# A nanobody against a Chitinophagaceae general stress protein

An arginine on a helix is the landmark of this site on a general stress protein from Chitinophagaceae. A proline follows it, loops lie alongside, and the starting nanobody meets it with both CDR1 and CDR3.

Target sequence: MNSWKRVEEIEDFYTLLENSATKPQIIFKDSTTCGISAHAKHRLKEGYGQLEGKVDFNYLDLLSFRPISNLIAKELKVTHQSPQIIVLKDKQVVYTSSHHAIDPAVIARHLS

Starting nanobody: EVQLVESGGGVVQPGGSLRLSCAASGFTDNNYYMYWYRQAAGIERELIASISPRGVTLYVDSVKGRFTISRDNSENTMYLQMNSLRAEDTGLYYCAAEYLYDDFGEPSEYYWGQGTLVTVSS

A model of the two together, with the target as the first chain:
């Protein structure tokens, strides 16, 4: 369950982007003081079995690393939301959702 | 009205040190991120360091270990200590701030200072 790689440096983002060429990557943007983010995180953890082995998880703490969140939005051309997931394959955004729409079953459908 | 005023730029020899300051005024609380950007001639501004309202720092690789960002929330002032300066560090240094209106960071507003010039020359 705790296999989420933390995105805490600019290079962490470029590394996951490169890794998306070989295995899909999820970026989860979390606002740690927000109940909506806590619920979204819980749903993702409960649905881990549907995603395990199919995707790498990347966790971004928005309150600590705002400039990385801004970089991600700029580079991927995905408007910032909080909480938000972004699914990457081959350096391309294949799916994004935010707030209550974050659902591991929906994410899994975009991985196959 | 939010204003950011940089100071501390100047001319220094390679290997030398400078300390930049950025005084912020006009914010109603401390819920803002502060950044240092650098612009060399003919190049777009690039982020070099940031500090969150609670003091979490981020640096780009080219300055890591040489530059230290800090902030004093009671004085609404950010600092950049620049050590082991190189010719490549020459440029116009901008302070920036990003104010967050809620816990989600939406909407946010970006404010810019005028810049302070740093010249590293032998």
């Amino acid at each position: 369950m705790n296999s989420w790689k933390r995105v805490e440096e600019i290079e962490d983002f470029y590394t996951l982007l490169e890794n998306s060429a070989t295995k899909p990557q999820i970026i989860f943007k979390d606002s740690t003081t927000c109940g909506i983010s806590a619920h979204a995180k819980h749903r993702l953890k409960e649905g881990y079995g549907q995603l395990e082995g199919k995707v790498d998880f990347n966790y971004l703490d928005l309150l600590s690393f705002r400039p990385i969140s801004n970089l991600i939005a700029k580079e991927l051309k995905v408007t910032h939301q909080s909480p938000q997931i972004i699914v990457l394959k081959d350096k391309q955004v294949v799916y994004t959702s935010s707030h209550h729409a974050i659902d591991p079953a929906v994410i899994a459908r975009h991985l196959s | 009205e939010v204003q950011l005023v940089e100071s501390g730029g100047g001319v220094v020899q390679p290997g030398g040190s400078l300390r930049l300051s950025c005084a912020a005024s006009g914010f109603t609380d401390n819920n803002y991120y502060m950044y240092w950007y650098r612009q060399a001639a003919g190049i777009e501004r690039e982020l070099i360091a940031s500090i969150s309202p609670r003091g979490v720092t981020l640096y780009v690789d080219s300055v890591k270990g040489r530059f230290t960002i800090s902030r004093d929330n009671s004085e609404n002032t950010m600092y950049l200590q620049m050590n082991s300066l190189r010719a490549e560090d020459t440029g116009l240094y901008y302070c920036a701030a990003e104010y967050l209106y809620d816990d989600f960071g939406e909407p946010s507003e970006y404010y810019w200072g005028q810049g302070t010039l740093v010249t590293v020359s032998s």

The structures, and every verdict on whether an edit strengthens, weakens or maintains binding, come from computation rather than measurement. Numbering is sequential along each chain, with no antibody scheme. All edits are in the binder, and each variant is compared with the parent sequence, the best design so far.

## Around the target's Arg66

Gly105Pro + Glu106Arg alters CDR3, where the glycine backbone hydrogen-bonds to target Arg66 and the glutamate grazes target His80. The variant behaves in the model as a compromised binder, with no reliable placement on the target. Proline may restrict a backbone that needs glycine's freedom, although the charge reversal could also contribute.

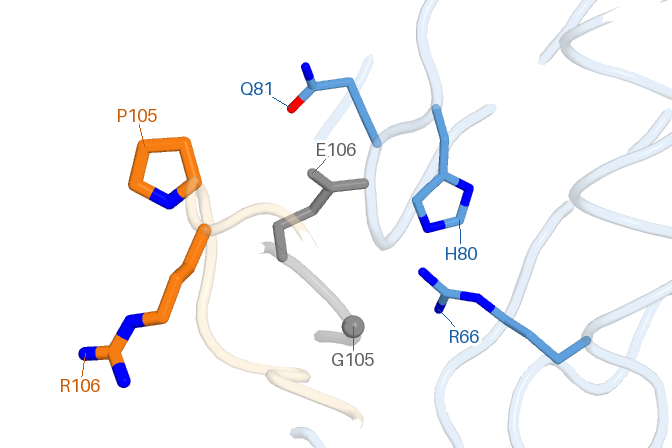
Gly105Pro + Glu106Arg near target Arg66, His80 and Gln81, with old side chains gray, new ones orange and target residues blue. In every panel, a dashed line is a polar contact in that particular model; only those that persist from model to model count as bonds in the text.

Tyr33Gln + Leu100Trp replaces a CDR1 tyrosine that lies against target Leu63 and Arg66 and hydrogen-bonds to the Leu63 backbone, plus a leucine that skims Arg66. Should these edits be adopted, the target is predicted to be held more weakly. Gln33 touches target Pro67 instead, and Trp100 meets Arg66. Binder Asp103 gains a backbone hydrogen bond to target Ser82, but Gly105 loses its own to Arg66. The new contacts apparently cannot replace the old.

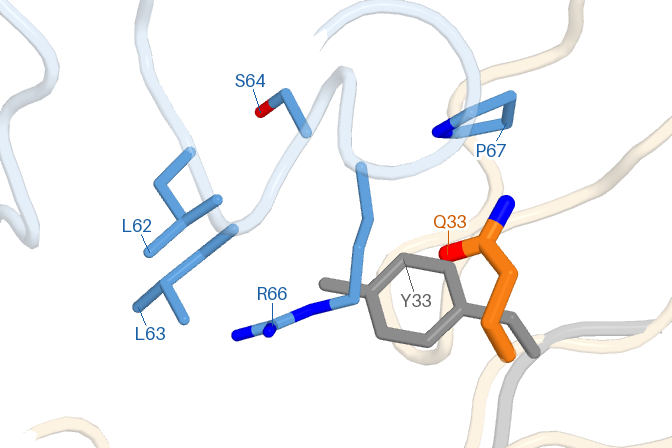
Tyr33Gln beside target Leu63, Arg66 and Pro67.

Tyr33Leu + Ser52Asn changes that tyrosine along with a CDR2 serine just within reach of target Leu63 and Ser64. Where these edits are made, predicted affinity is roughly preserved, and the parent sequence stays. Leu33 keeps only Arg66, while Asn52 rests against Ser64 and hydrogen-bonds to it. Binder Leu47 and Leu58 pick up target Pro67, and Glu98 loses its bond to target Asn70. Gains and losses plausibly cancel.

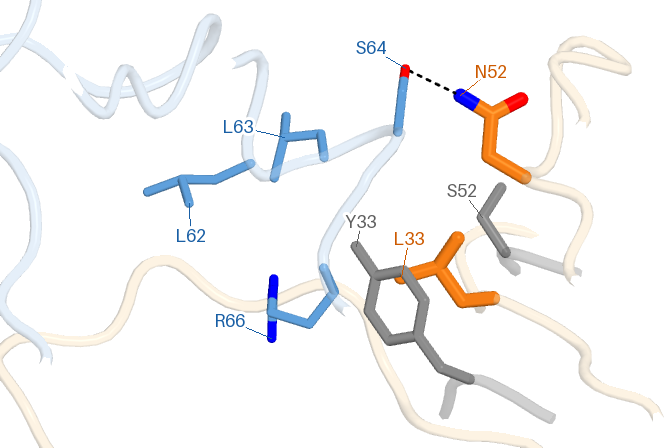
Tyr33Leu + Ser52Asn with target Leu63, Ser64 and Arg66.

Gly105Asp + Ser108Val replaces the glycine bonded to target Arg66 and a serine that brushes the same arginine. We'd expect binding to be far weaker than the parent sequence's. No dependable pose emerges. An acid near arginine sounds attractive, but the loop may have little room for a side chain at 105.

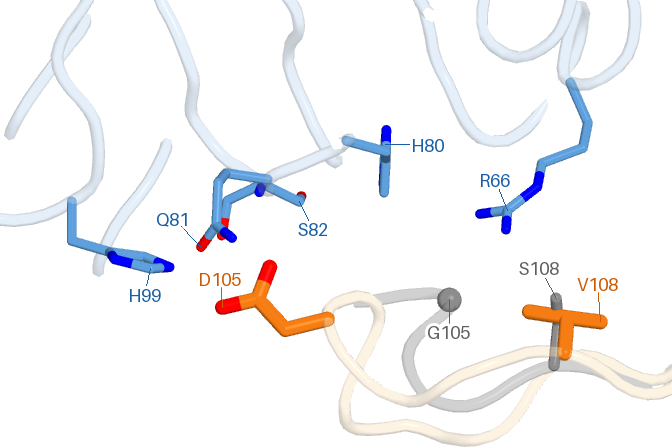
Gly105Asp + Ser108Val overlaid on the parent's pose, near target Arg66, His80 and Ser82.

## The Ser64–Phe65 stretch and the Cys34 patch

Val56Gln + Phe104Ile edits separate patches. Val56 sits against target Ser64 and Phe65, while Phe104 contacts target Cys34, Ile36 and Ser82 and bonds through its backbone to His80. The pair appears to impair modelled binding severely, leaving the complex poorly defined. Polar glutamine may suit Phe65 badly, or branched isoleucine may crowd the CDR3 backbone.

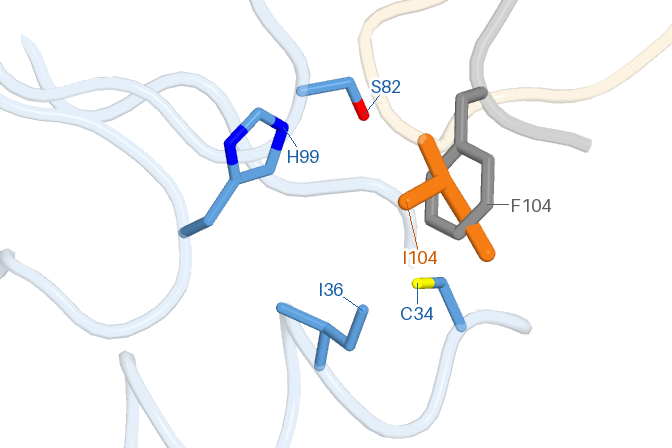
Phe104Ile among target Cys34, Ile36, Ser82 and His99.

Ser52Asn + Leu58Gly changes the serine near target Ser64 and removes the side chain lying on target Ile10 and Ile68. This variant is computed to be a badly compromised binder, without a settled pose. Since Asn52 is tolerated alongside Leu33, the loss of leucine's hydrophobic contact is the likelier cause.

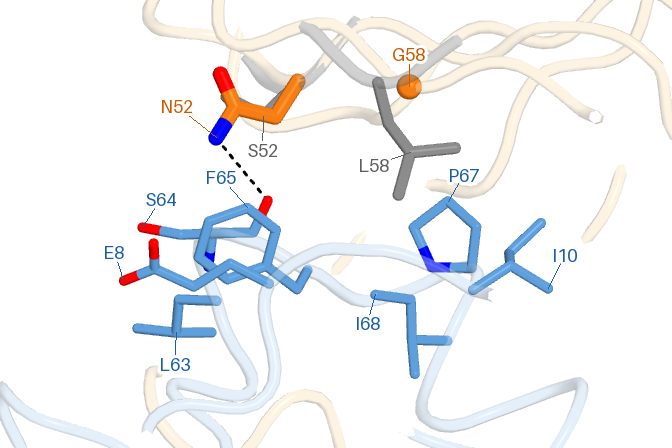
Ser52Asn + Leu58Gly with target Ile10, Ser64 and Ile68.

Tyr33Lys + Ser52Asp puts charges where tyrosine covers target Leu63 and Arg66 and serine approaches Ser64. With these edits, we predict the target will be held far more weakly. There are no trustworthy contacts to inspect, but lysine beside Arg66 could be repelled, and either charge would be costly to bury.

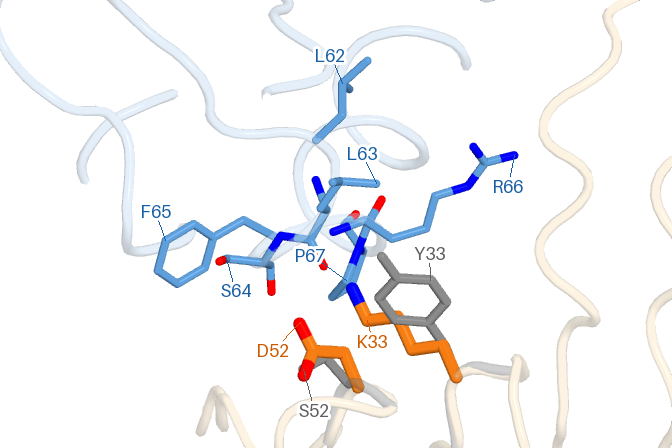
Tyr33Lys + Ser52Asp superimposed on the parent's pose, beside target Leu63, Ser64 and Arg66.

Tyr33Phe + Phe104Ala removes the hydroxyl from the tyrosine bonded to target Leu63, and the ring that meets target Cys34, Ile36 and Ser82. Predicted affinity climbs sharply, and this variant becomes the parent sequence.

Phe33 gives up the hydrogen bond but spreads across target Leu63, Ser64, Arg66 and Pro67. Ala104 still touches Cys34 and Ser82, and its backbone now bonds to Ser82 instead of His80. Binder Asp103 settles against target Thr33 and Cys34, and binder Ser52 against Ser64. Perhaps the plain ring seats better while alanine lets CDR3 draw closer, though neither edit can be credited alone.

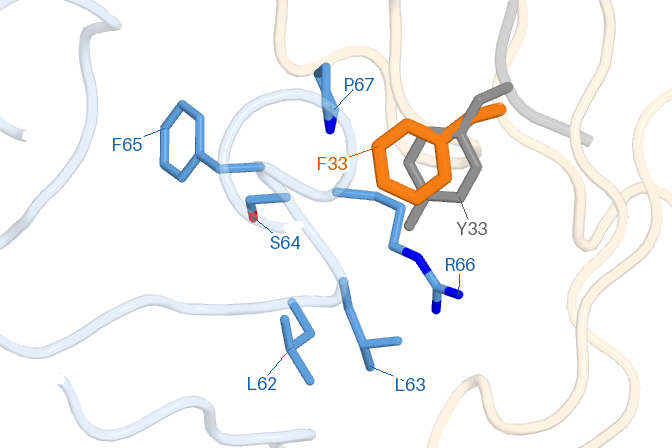
Tyr33Phe against target Leu63, Ser64, Arg66 and Pro67.

## The Pro67–Ile68 surface and neighbouring loops

Val56Leu + Leu58Trp enlarges the valine on target Ser64 and Phe65 and the leucine on target Ile10 and Ile68. We'd expect much weaker binding than the new parent sequence's. The nanobody finds no convincing position, suggesting that this largely hydrophobic surface has little room for extra bulk.

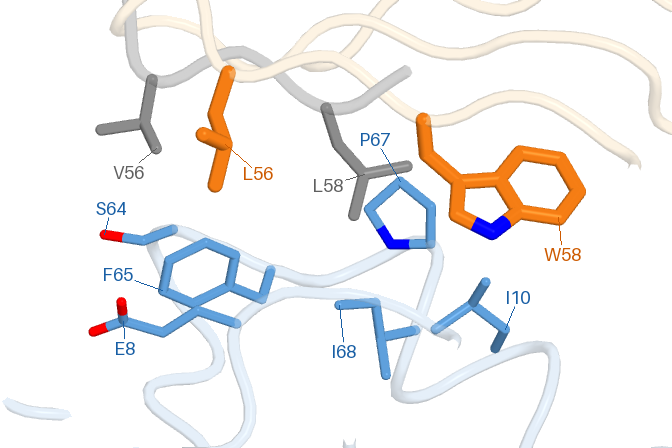
Val56Leu + Leu58Trp facing target Ile10, Ser64, Phe65 and Ile68.

Asp103Ser + Gly105Glu returns to CDR3. The aspartate touches target Thr33 and Cys34 and makes a backbone bond to Ser31, while the glycine bonds to Arg66. Modelled binding deteriorates against the parent sequence. Ser103 has no persistent contact, Glu105 only grazes target His99, and binder Ala104 loses its bond to Ser82. The loop seems to loosen, again possibly because position 105 has acquired a side chain.

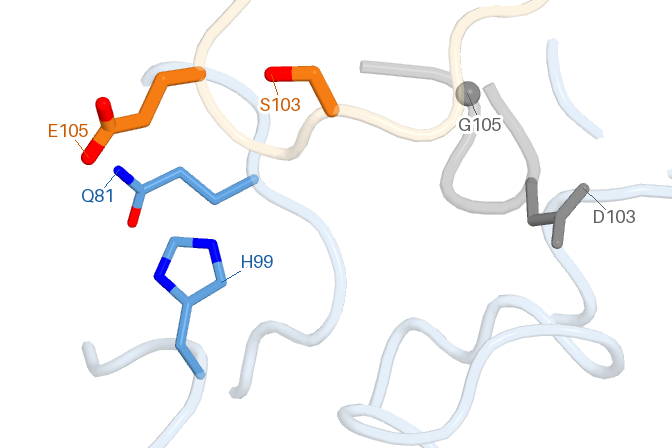
Asp103Ser + Gly105Glu near target Gln81 and His99, with the parent laid onto the variant's pose.

Ser50Leu + Val56Gly adds bulk where serine meets target Pro67 and strips the valine from target Ser64 and Phe65. In the prediction, this appears to impair binding greatly, and the pose is uncertain. Leucine may collide with the rigid proline, while glycine would leave Phe65 less covered.

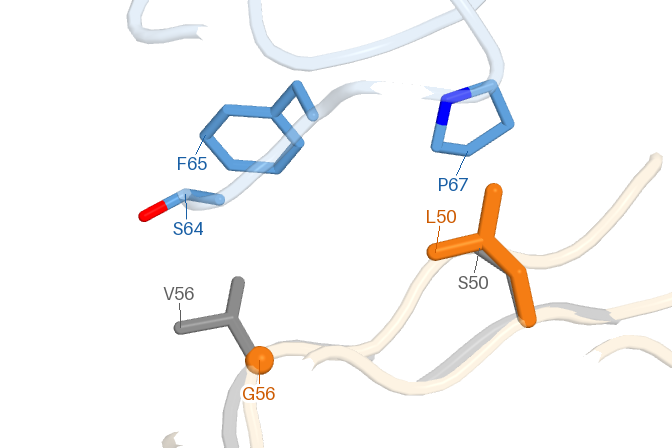
Ser50Leu + Val56Gly placed on the parent's pose, with target Ser64, Phe65 and Pro67.

Phe33Leu + Leu100Glu replaces the ring on target Leu63, Ser64, Arg66 and Pro67, and a leucine at the fringe of Leu63 and Arg66. The variant behaves as a far poorer predicted binder, with no clear docking arrangement. Leucine may cover less than phenylalanine, but it was tolerated earlier alongside Asn52, so Glu100 may bear much of the cost.

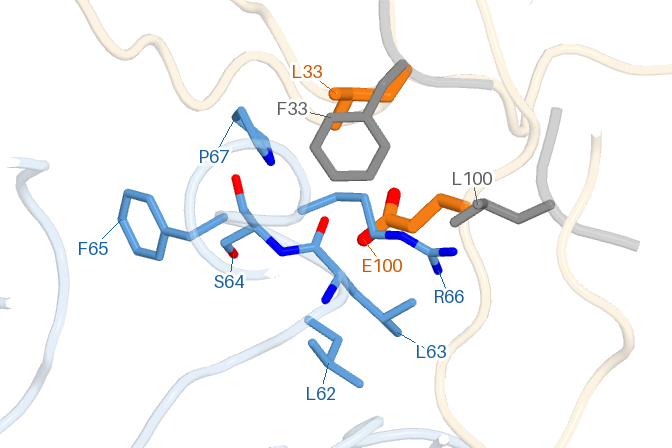
Phe33Leu + Leu100Glu overlaid on the parent's pose, near target Leu63, Arg66 and Pro67.

Tyr35Leu + Glu106His changes a tyrosine on target Pro67 and a glutamate that now lies against target Gln81, hydrogen-bonding to His99 and the Ser82 backbone. Should both be adopted, the expected hold on the target is far weaker. Leu35 retains Pro67, but His106 makes no lasting contact. Binder Asp103 lets go of target Ser31 and Thr33, and Ser50 of Pro67. Losing glutamate's hydrogen bonds is a likely contributor.

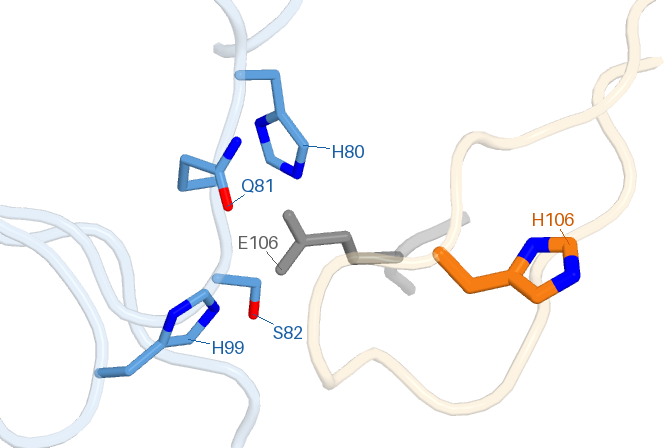
Glu106His beside target His80, Gln81, Ser82 and His99.

Leu58Phe + Ser108Asp alters the leucine on target Ile10 and Ile68 and a serine now hydrogen-bonded to target Arg66. Computed affinity falls steeply, and no pose is well supported. The ring may fit poorly against the isoleucines, or aspartate may be unwelcome where binder Glu98 already pairs with the arginine.

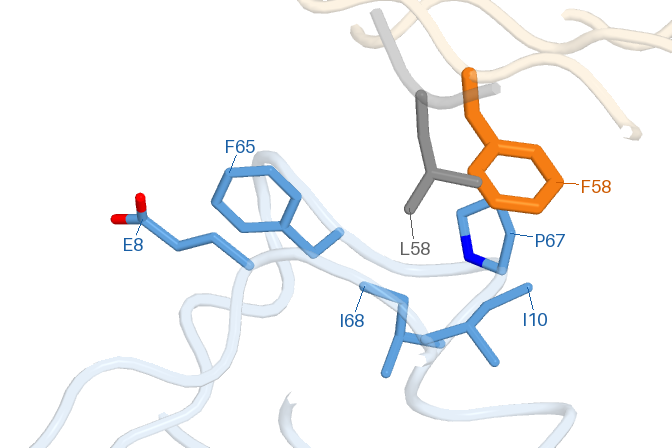
Leu58Phe with target Ile10, Phe65, Pro67 and Ile68.

Ser52Pro + Val56Tyr changes CDR2 residues that both rest on target Ser64, the valine also touching Phe65. We'd expect binding far below the parent sequence's. Without a credible pose the cause is open, though proline could distort the loop and tyrosine could overfill valine's space.

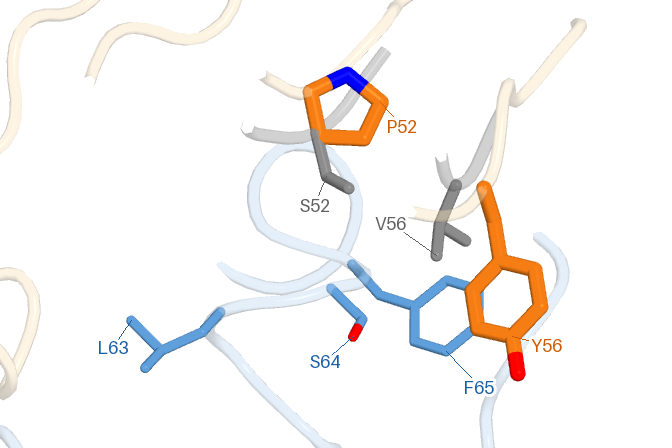
Ser52Pro + Val56Tyr next to target Leu63, Ser64 and Phe65.

Asp103Ala + Pro107Tyr trims the aspartate that contacts target Ser31, Thr33 and Cys34, and replaces a proline with no stable target contact. Predicted binding improves, and both edits enter the parent sequence.

Ala103 only skims the target, and Tyr107 makes no consistent contact, so their own contacts don't explain the gain. The binder backbone adds hydrogen bonds from Ala104 to target Ser31 and from Gly105 to target His80, while Glu106 loses its bond to Ser82. Either edit might help CDR3 adopt a better-fitting shape.

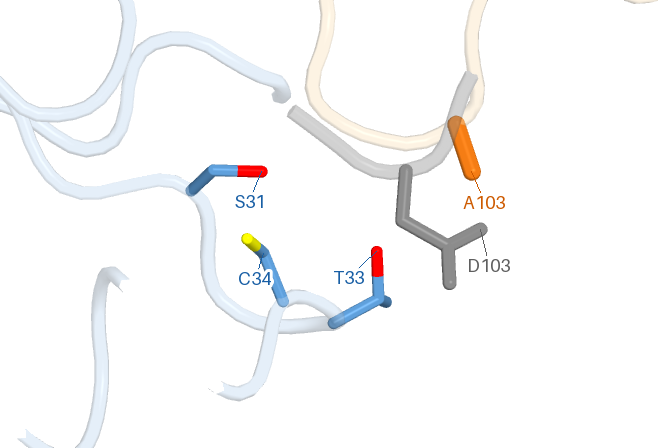
Asp103Ala near target Ser31, Thr33 and Cys34.

## The whole interface

The best design carries Tyr33Phe + Asp103Ala + Phe104Ala + Pro107Tyr. It is predicted to bind far better than the start, with a confidently modelled interface.

Final sequence: EVQLVESGGGVVQPGGSLRLSCAASGFTDNNYFMYWYRQAAGIERELIASISPRGVTLYVDSVKGRFTISRDNSENTMYLQMNSLRAEDTGLYYCAAEYLYDAAGEYSEYYWGQGTLVTVSS

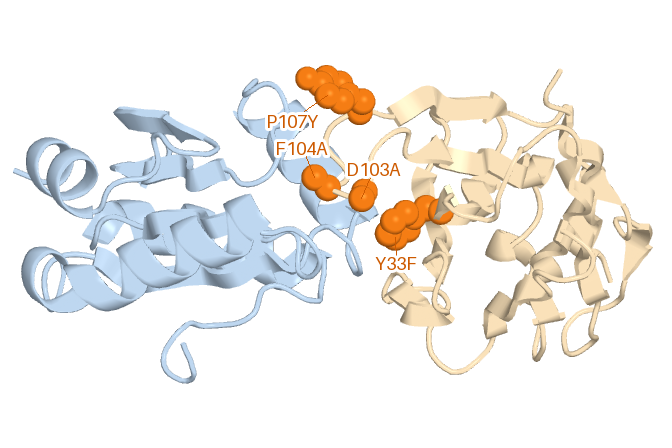
The final complex, with the target pale blue, the binder pale orange and side chains that differ from the start as orange spheres.

The predictions favor a binder that surrounds target Arg66, with Phe33 against it, a salt bridge from Glu98, and hydrogen bonds from Ser108 and the Gly105 backbone. Binder Tyr35 and Ser50 cover target Pro67, Glu98 and Tyr110 bond to target Asn70, and framework Lys64 pairs with target Glu9.

In CDR2 they favor modest aliphatic side chains: Val56 against target Phe65, and Leu58 against target Ile10 and Ile68. In CDR3 they favor small residues, Ala103, Ala104 and Gly105, in a stretch whose backbone bonds to target Ser31, His80 and Ser82, followed by Glu106 reaching target His99.

They argue against replacing Gly105 or Glu106, shrinking or enlarging Val56 and Leu58, and putting glutamine or lysine at position 33. Because every edit came with a partner, the firmest warnings are at binder positions 56, 58 and 105, where varied replacements all accompany weaker predicted binding.